# Mutating a minibinder against riboflavin kinase

The target is riboflavin kinase from Candidatus Ornithospirochaeta.

Target sequence: MQYISVLTGKVIHGKGLGRTVGMPTANLQPARGSEIPPQGVYASLVHIKDGVYIGVTNIGERPTVDNDSRFTIETNINSFDKDIYGETMTLTILYFLRPIKKMKSLKEVKEQVDKDMAKAIALISQEKISQ

Starting binder: MKINLKDFTKKDIRELKRIMRKIASTPATSEEMRKLNKELFKKIDAVIEKNGLEPSLKQLAKAMKILTEAMEEE

Backbone model:
């Protein structure tokens, strides 16, 4: 299976809208020195504990007052409702799905996340995951 | 040196936006999606190279931010 990037780190609490609308979301604090993919929305595989799940990963960048950009790595995990704060999570970033866009409402956010997840499931289910 | 908006021609922006819209709007097979992803990133790297810069994840990330902002303008 081809992939764009692999990210590993601890699950932290974030500022994403996913929790507000009842969608399961995990924010990743990546290991120091990690190479972060460009901002965008991606289909991903999520390794957490001893499970593997389909995910939609949102990578955002925001300017800071110092010369470094801050980034956020938020993943909605398909069929997952456990609290995993502080656990180690590994993301295999598979497909760029779309650029980040501003949403006008929480309803619009939920609708877009549902579309993204359906697309991620369709793409990943077509892959012959051998090995 | 970093890539910035002036390093993209109008044709570059138009072509890259078309590819990004195609990726975002069309239900695709995994094969089609892989091809579109490769095409997008390859074309961004080509813009970086023709402006005398070496492709890197930092340059790609900056270019994607430029393109994302261009997609928001309408």
């Amino acid at each position: 299976m081809q992939y764009i990037s692999v990210l590993t780190g601890k699950v932290i609490h974030g500022k994403g809208l996913g929790r507000t609308v009842g969608m399961p979301t995990a924010n990743l604090q990546p290991a120091r020195g990690s190479e972060i993919p460009p901002q965008g929305v991606y289909a991903s595989l999520v390794h957490i504990k001893d499970g593997v799940y389909i995910g939609v990963t949102n990578i955002g960048e925001r300017p800071t007052v110092d010369n470094d950009s801050r980034f956020t790595i938020e993943t909605n995990i398909n069929s997952f409702d456990k609290d995993i704060y502080g656990e180690t999570m590994t993301l295999t970033i598979l497909y760029f799905l779309r650029p980040i866009k501003k949403m006008k409402s929480l309803k619009e956010v939920k609708e877009q996340v549902d579309k993204d997840m359906a697309k991620a499931i369709a793409l990943i289910s077509q892959e012959k995951i051998s090995q | 040196m970093k890539i910035n908006l002036k390093d993209f021609t109008k044709k570059d922006i138009r072509e890259l936006k078309r590819i990004m819209r195609k990726i975002a709007s069309t239900p695709a097979t995994s094969e089609e999606m892989r091809k579109l992803n490769k095409e997008l990133f390859k074309k961004i790297d080509a813009v970086i190279e023709k402006n005398g810069l070496e492709p890197s994840l930092k340059q790609l990330a900056k270019a994607m931010k430029i393109l994302t902002e261009a997609m928001e303008e309408e």

All structures and binding outcomes here are computer predictions, not measurements.

## Step 1: L57M

Does L57M help, hurt or make no difference?

Prediction: It helps greatly, and this variant becomes the reference, the best design so far.

In binder helix 3, Leu57 rests against target Glu35. Methionine keeps that contact and adds target Pro37, while binder Ala24 loses target Arg98. The longer, flexible side chain probably follows this target loop more closely.

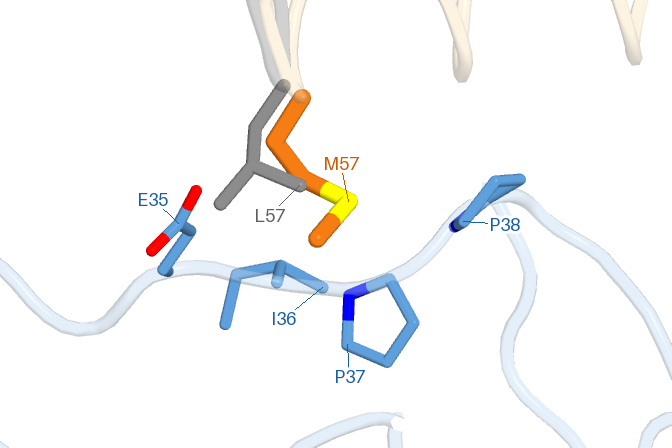
L57M beside target Glu35, Ile36, Pro37 and Pro38, with the old side chain gray, the new one orange and the target blue. Dashes in these pictures mark polar contacts in a single prediction; the text goes by what most predictions agree on, which may be fewer bonds.

## Step 2: A28R

Real talk: is A28R bad news for binding?

Prediction: Yes, binding suffers, so the reference stands.

Alanine and arginine at this binder loop position both only graze target Leu123 and Gln126. The contacts do not explain the decline.

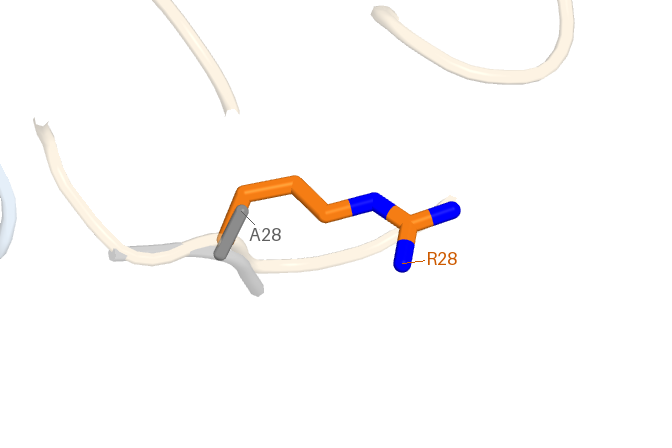
A28R, with no target residue near enough to draw.

## Step 3: F41Y

Does the F41Y variant bind worse than the reference?

Prediction: No, they are comparable, and Phe41 stays.

In binder helix 2, Phe41 lies against target Ile4 and Phe96. Tyrosine merely brushes target Tyr42 and Phe96, and binder Arg34 loses target Gln2. These contacts seem dispensable.

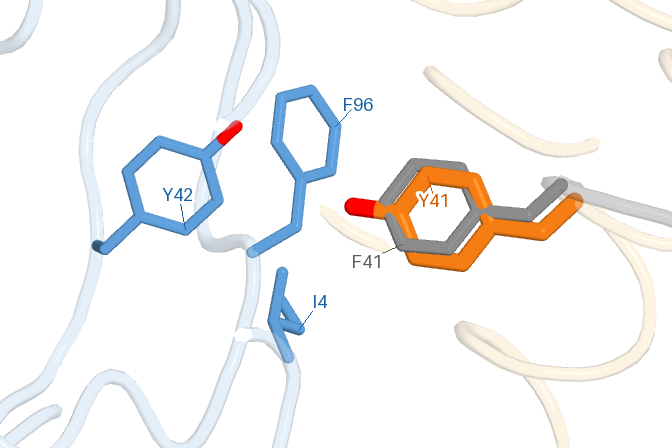
F41Y with target Ile4, Tyr42 and Phe96.

## Step 4: F41K

How would you rate F41K: helpful, harmful or neutral?

Prediction: Neutral, and it is not kept.

Lysine gives up the ring's packing on target Ile4 and Phe96 and finds no lasting partner. Binder position 41 apparently contributes little, despite touching the target.

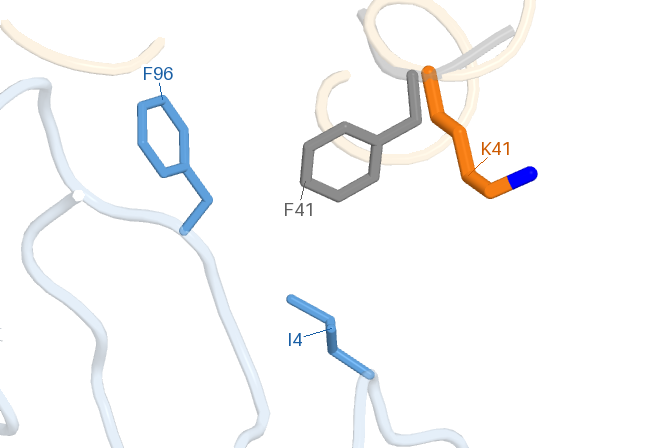
F41K with target Ile4 and Phe96.

## Step 5: N37V and M64L

Are N37V and M64L bad news for binding?

Prediction: Yes, binding suffers badly, and both are dropped.

In the reference, binder Asn37 in helix 2 packs against target Phe96 and hydrogen-bonds to its backbone, while binder Met64 in helix 3 touches target Pro38 and Phe96. The variant has no reliably modelled placement. Valine's side chain cannot hydrogen-bond and leucine has less reach, so either could be responsible.

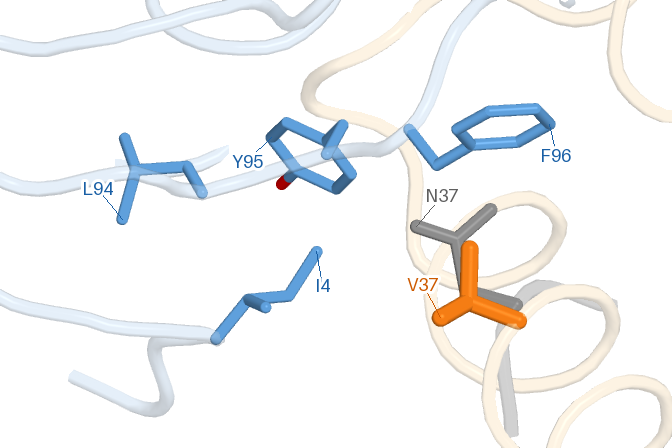
N37V overlaid on the reference pose, with target Ile4, Leu94, Tyr95 and Phe96.

## Step 6: I23V

Is the I23V variant a weaker binder than the reference?

Prediction: No, they are similar, and Ile23 stays.

In binder helix 1, valine preserves isoleucine's packing on target Phe96 and Leu97 and its backbone hydrogen bond to target Lys119. A smaller branched hydrophobe seems sufficient.

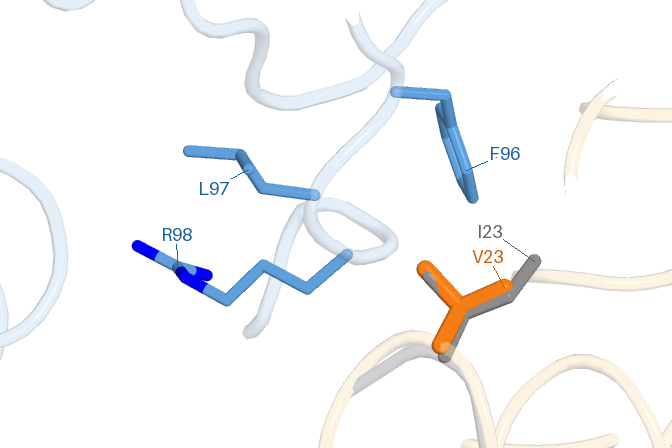
I23V with target Phe96, Leu97 and Arg98.

## Step 7: I23D and A28Y

Do I23D and A28Y help, hurt or change nothing?

Prediction: They hurt, and neither is kept.

Binder Asp23 holds none of isoleucine's contacts, while Tyr28, like alanine, skims target Leu123 and Gln126. Binder Met33 gains target Leu97, but binder Met20 and Thr26 lose target Phe96 and Lys119, respectively. A charge probably suits this hydrophobic patch poorly, though A28Y may share the blame.

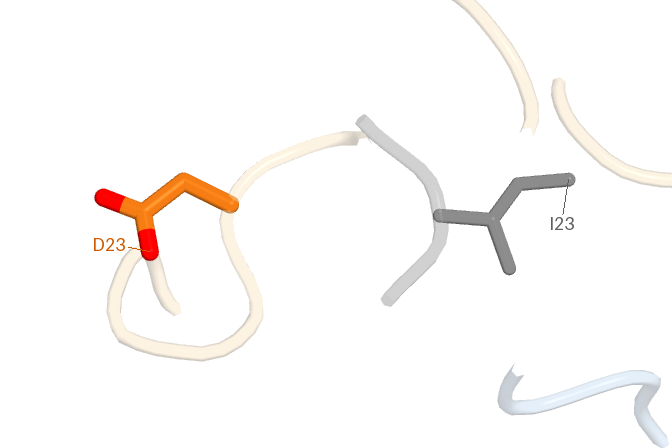
I23D, with the old binder overlaid on the new pose and no target residue near enough to draw.

## Step 8: L60T

Honestly, is L60T bad news for binding?

Prediction: Yes, binding weakens, so Leu60 stays.

Leucine in binder helix 3 sits against target Pro38, which threonine hardly reaches. The shorter, more polar side chain probably leaves the proline ring poorly covered.

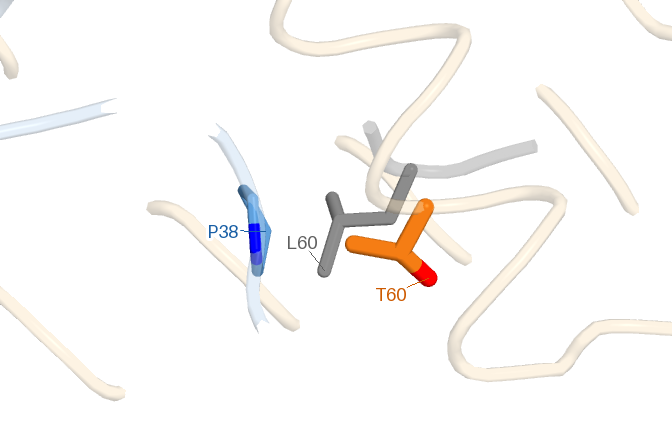
L60T with target Pro38.

## Step 9: I23L and A61P

Does the variant with I23L and A61P bind worse than the reference?

Prediction: Yes, far worse, and both are discarded.

Binder Leu23 keeps target Phe96 and Lys119 but loses Leu97. Binder Pro61 loosens alanine's contact with target Pro38, and nearby binder Lys65 loses target Gln39. Proline may distort helix 3, although this pair cannot isolate its effect.

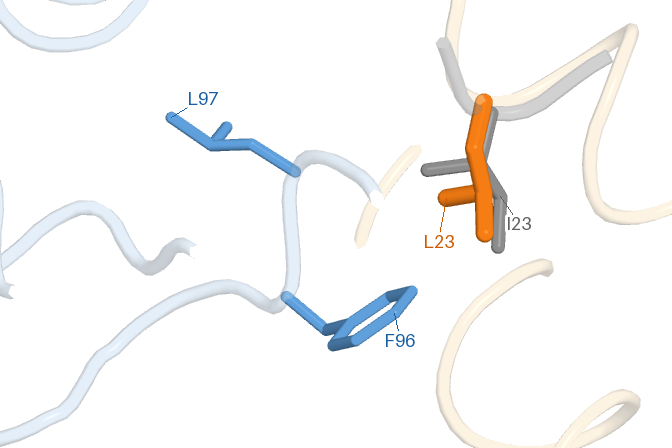
I23L with target Phe96 and Leu97.

## Step 10: K38S

How does K38S rate: helpful, harmful or neutral?

Prediction: Neutral, leaving the reference unchanged.

Lys38 in binder helix 2 only brushes target Gln2, and serine makes no persistent contact. There seems to be little to lose here.

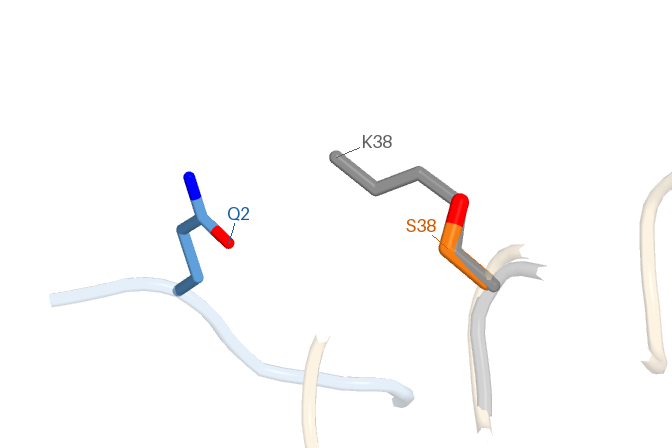
K38S with target Gln2.

## Step 11: E72Q

Is E72Q bad news for binding?

Prediction: No, it is neutral news, and Glu72 stays.

Near the end of binder helix 3, glutamate skims target Ile100, Lys101 and Lys102. Glutamine hydrogen-bonds to the backbone of target Ile100, but this peripheral bond brings no evident benefit.

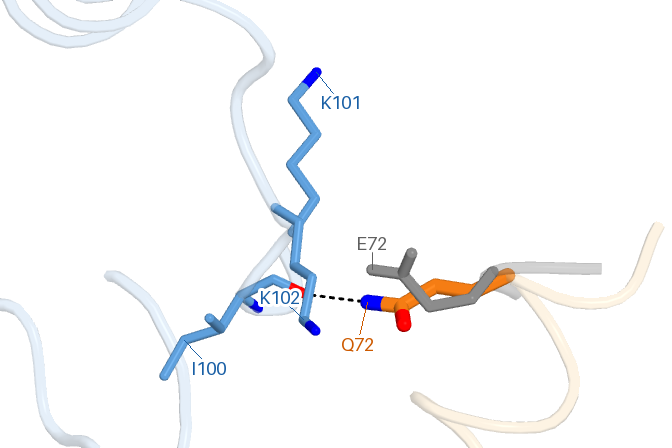
E72Q with target Ile100, Lys101 and Lys102.

## Step 12: M20W

Is the M20W variant a weaker binder than the reference?

Prediction: Yes, much weaker, so Met20 stays.

Methionine in binder helix 1 packs against target Phe96. Tryptophan meets target Pro99 instead, and binder Thr26 loses its backbone hydrogen bond to target Lys119. The rigid ring may be too bulky for methionine's place.

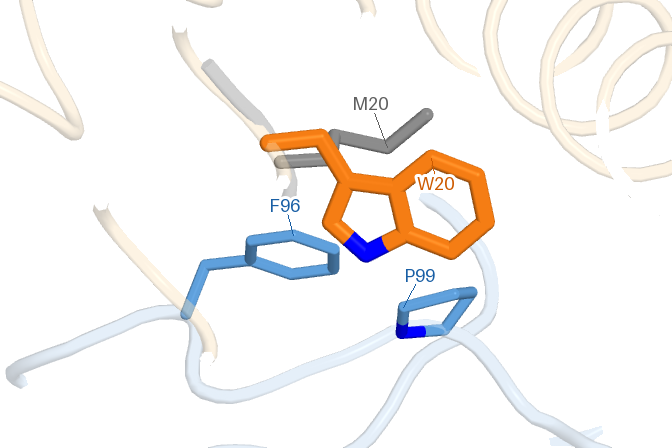
M20W with target Phe96 and Pro99.

## Step 13: T26D and A61R

Do T26D and A61R help, hurt or make no difference?

Prediction: They help, and both join L57M in the new reference.

Binder Ala61 packs only on target Pro38. Arginine's long chain also covers target Pro37 and Phe71, and it hydrogen-bonds to the backbone of target Ile36. In the binder loop, Asp26 packs against target Lys119, replacing threonine's backbone hydrogen bond.

Elsewhere, binder Ile23 loses its bond to target Lys119, while binder Ser30 and Arg34 gain contacts with target Leu123. Arginine's reach is a plausible cause of the gain, but neither mutation is tested alone.

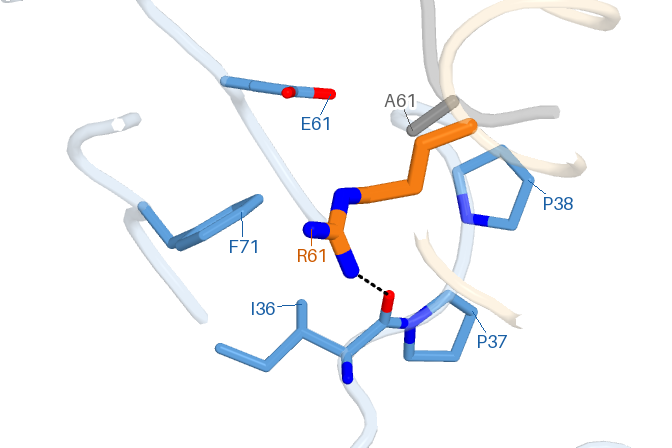
A61R with target Ile36, Pro37, Pro38, Glu61 and Phe71.

## Step 14: L5R and S30G

Real talk: are L5R and S30G bad news for binding?

Prediction: Yes, binding suffers, and neither is kept.

Binder loop position 5 has no stable target contact as leucine or arginine. Ser30 in binder helix 2 packs on target Leu123 and hydrogen-bonds to target Gln126, whereas glycine only grazes them. That makes S30G the likelier cause.

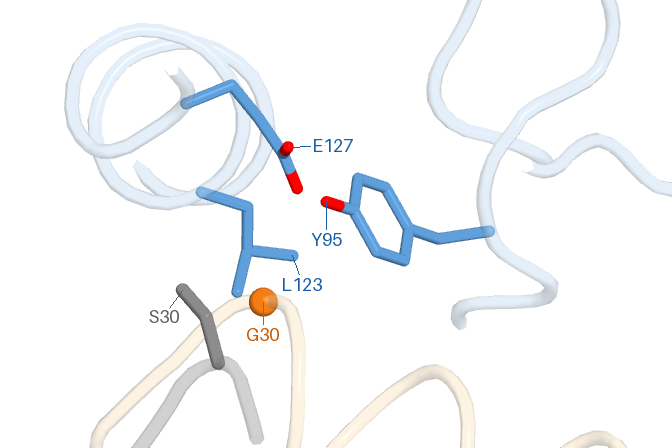
S30G, with the old binder overlaid on the new pose, beside target Tyr95, Leu123 and Glu127.

## Step 15: M33I and R34I

Does the variant with M33I and R34I bind worse than the reference?

Prediction: No, they are comparable, and the reference stands.

In binder helix 2, Ile33 keeps methionine's contact with target Leu123 and adds target Lys119. Binder Ile34 retains target Tyr95 and Leu123 but loses arginine's Glu127 contact and its bond to the Leu123 backbone. Binder Asp26 gains a salt bridge to target Lys115, so gains and losses may balance.

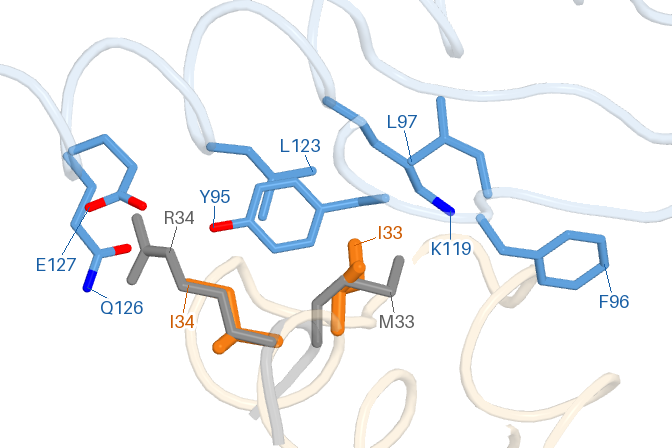
M33I and R34I with target residues including Tyr95, Lys119, Leu123 and Glu127.

## Step 16: T68D

How would you rate T68D: helpful, harmful or neutral?

Prediction: Very harmful, so Thr68 stays.

Threonine in binder helix 3 lightly touches target Pro99, and aspartate brushes target Pro99 and Gln39. These contacts do not explain so large a drop, though a charge with no partner could be costly.

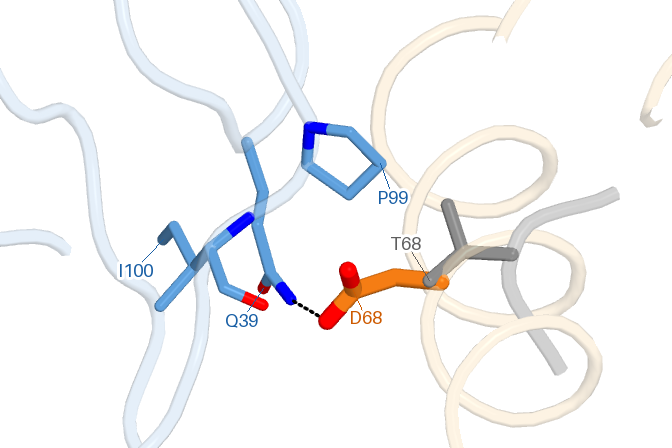
T68D with target Gln39, Pro99 and Ile100.

## Step 17: S30G

Is S30G alone bad news for binding?

Prediction: Yes, binding weakens, so Ser30 stays.

Glycine again forfeits serine's packing on target Leu123 and its bond to target Gln126, and binder Arg34 loses its bond to the Leu123 backbone. Lost packing or a more flexible helix could be responsible. S30G is therefore enough to cause a decline like that in step 14.

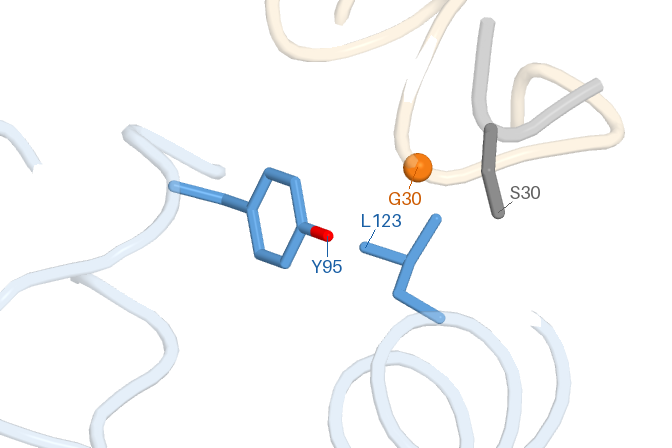
S30G, with the old binder overlaid on the new pose, beside target Tyr95 and Leu123.

## Step 18: R34I

Is the R34I variant a weaker binder than the reference?

Prediction: No, they are similar, and Arg34 stays.

Isoleucine keeps arginine's packing on target Tyr95 and Leu123 without its hydrogen bond or its contact with target Glu127. Binder Ser30 now packs on target Gln126 instead of hydrogen-bonding to it. Neither bond appears essential.

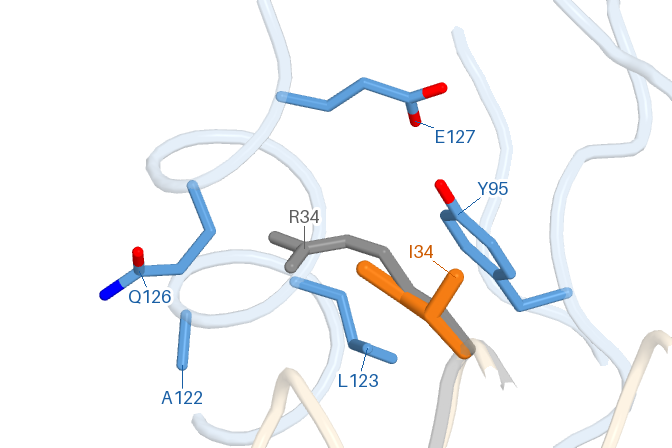
R34I with target Tyr95, Ala122, Leu123, Gln126 and Glu127.

## Step 19: A24L and K58E

Do A24L and K58E help, hurt or change nothing?

Prediction: They make little difference, and neither is kept.

In binder helix 1, Leu24 packs against target Arg98, which alanine only skims, but binder Ile23 loses target Leu97, perhaps offsetting the gain. Position 58 in binder helix 3 has no lasting target contact with either charge.

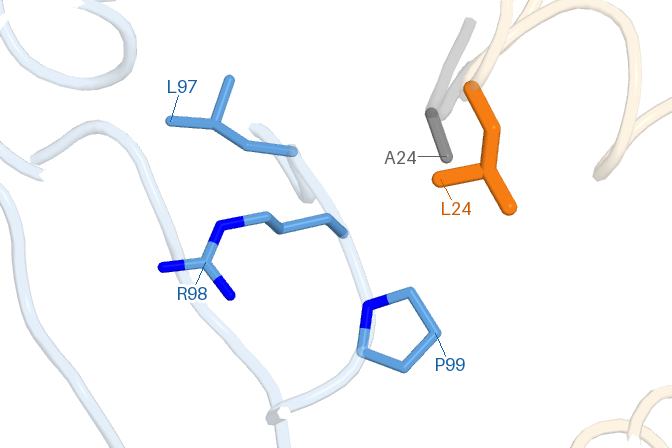
A24L with target Leu97, Arg98 and Pro99.

## The final design

The best design carries L57M, T26D and A61R, and is predicted to bind far better than the starting binder.

Final binder: MKINLKDFTKKDIRELKRIMRKIASDPATSEEMRKLNKELFKKIDAVIEKNGLEPSMKQLRKAMKILTEAMEEE

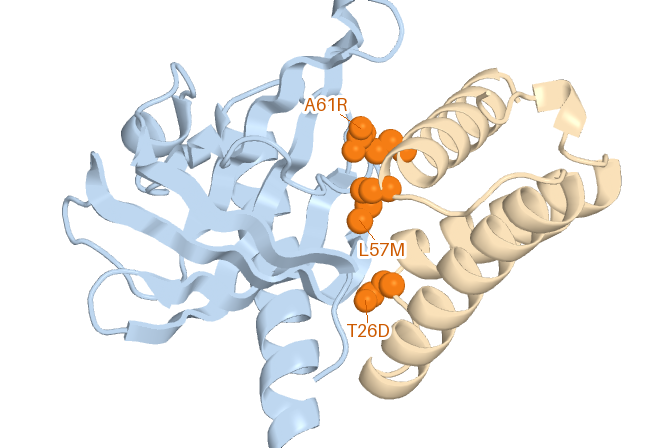
The final complex, with the target pale blue, the binder pale orange and mutated side chains as orange spheres.

## What this target wants

The predictions favor hydrophobic cover for target Phe96 and Leu97, with flexible methionine at binder position 20 and isoleucine or valine at 23. Binder Asn37 and Met64 also meet target Phe96 and are best retained, although they are only tested together.

Along the target loop from Glu35 to Pro38, the predictions favor long side chains: methionine at binder position 57, leucine at 60 and arginine at 61, the last supported only together with Asp26. Near target Leu123, they favor serine over glycine at binder position 30, while 34 accepts arginine or isoleucine. Binder positions 38, 41 and 72 tolerate the substitutions tried.

Predicted binding falls with tryptophan at binder position 20, arginine at 28, threonine at 60 or aspartate at 68. Aspartate at 23 and proline at 61 also look worth avoiding, though each appears only in a pair.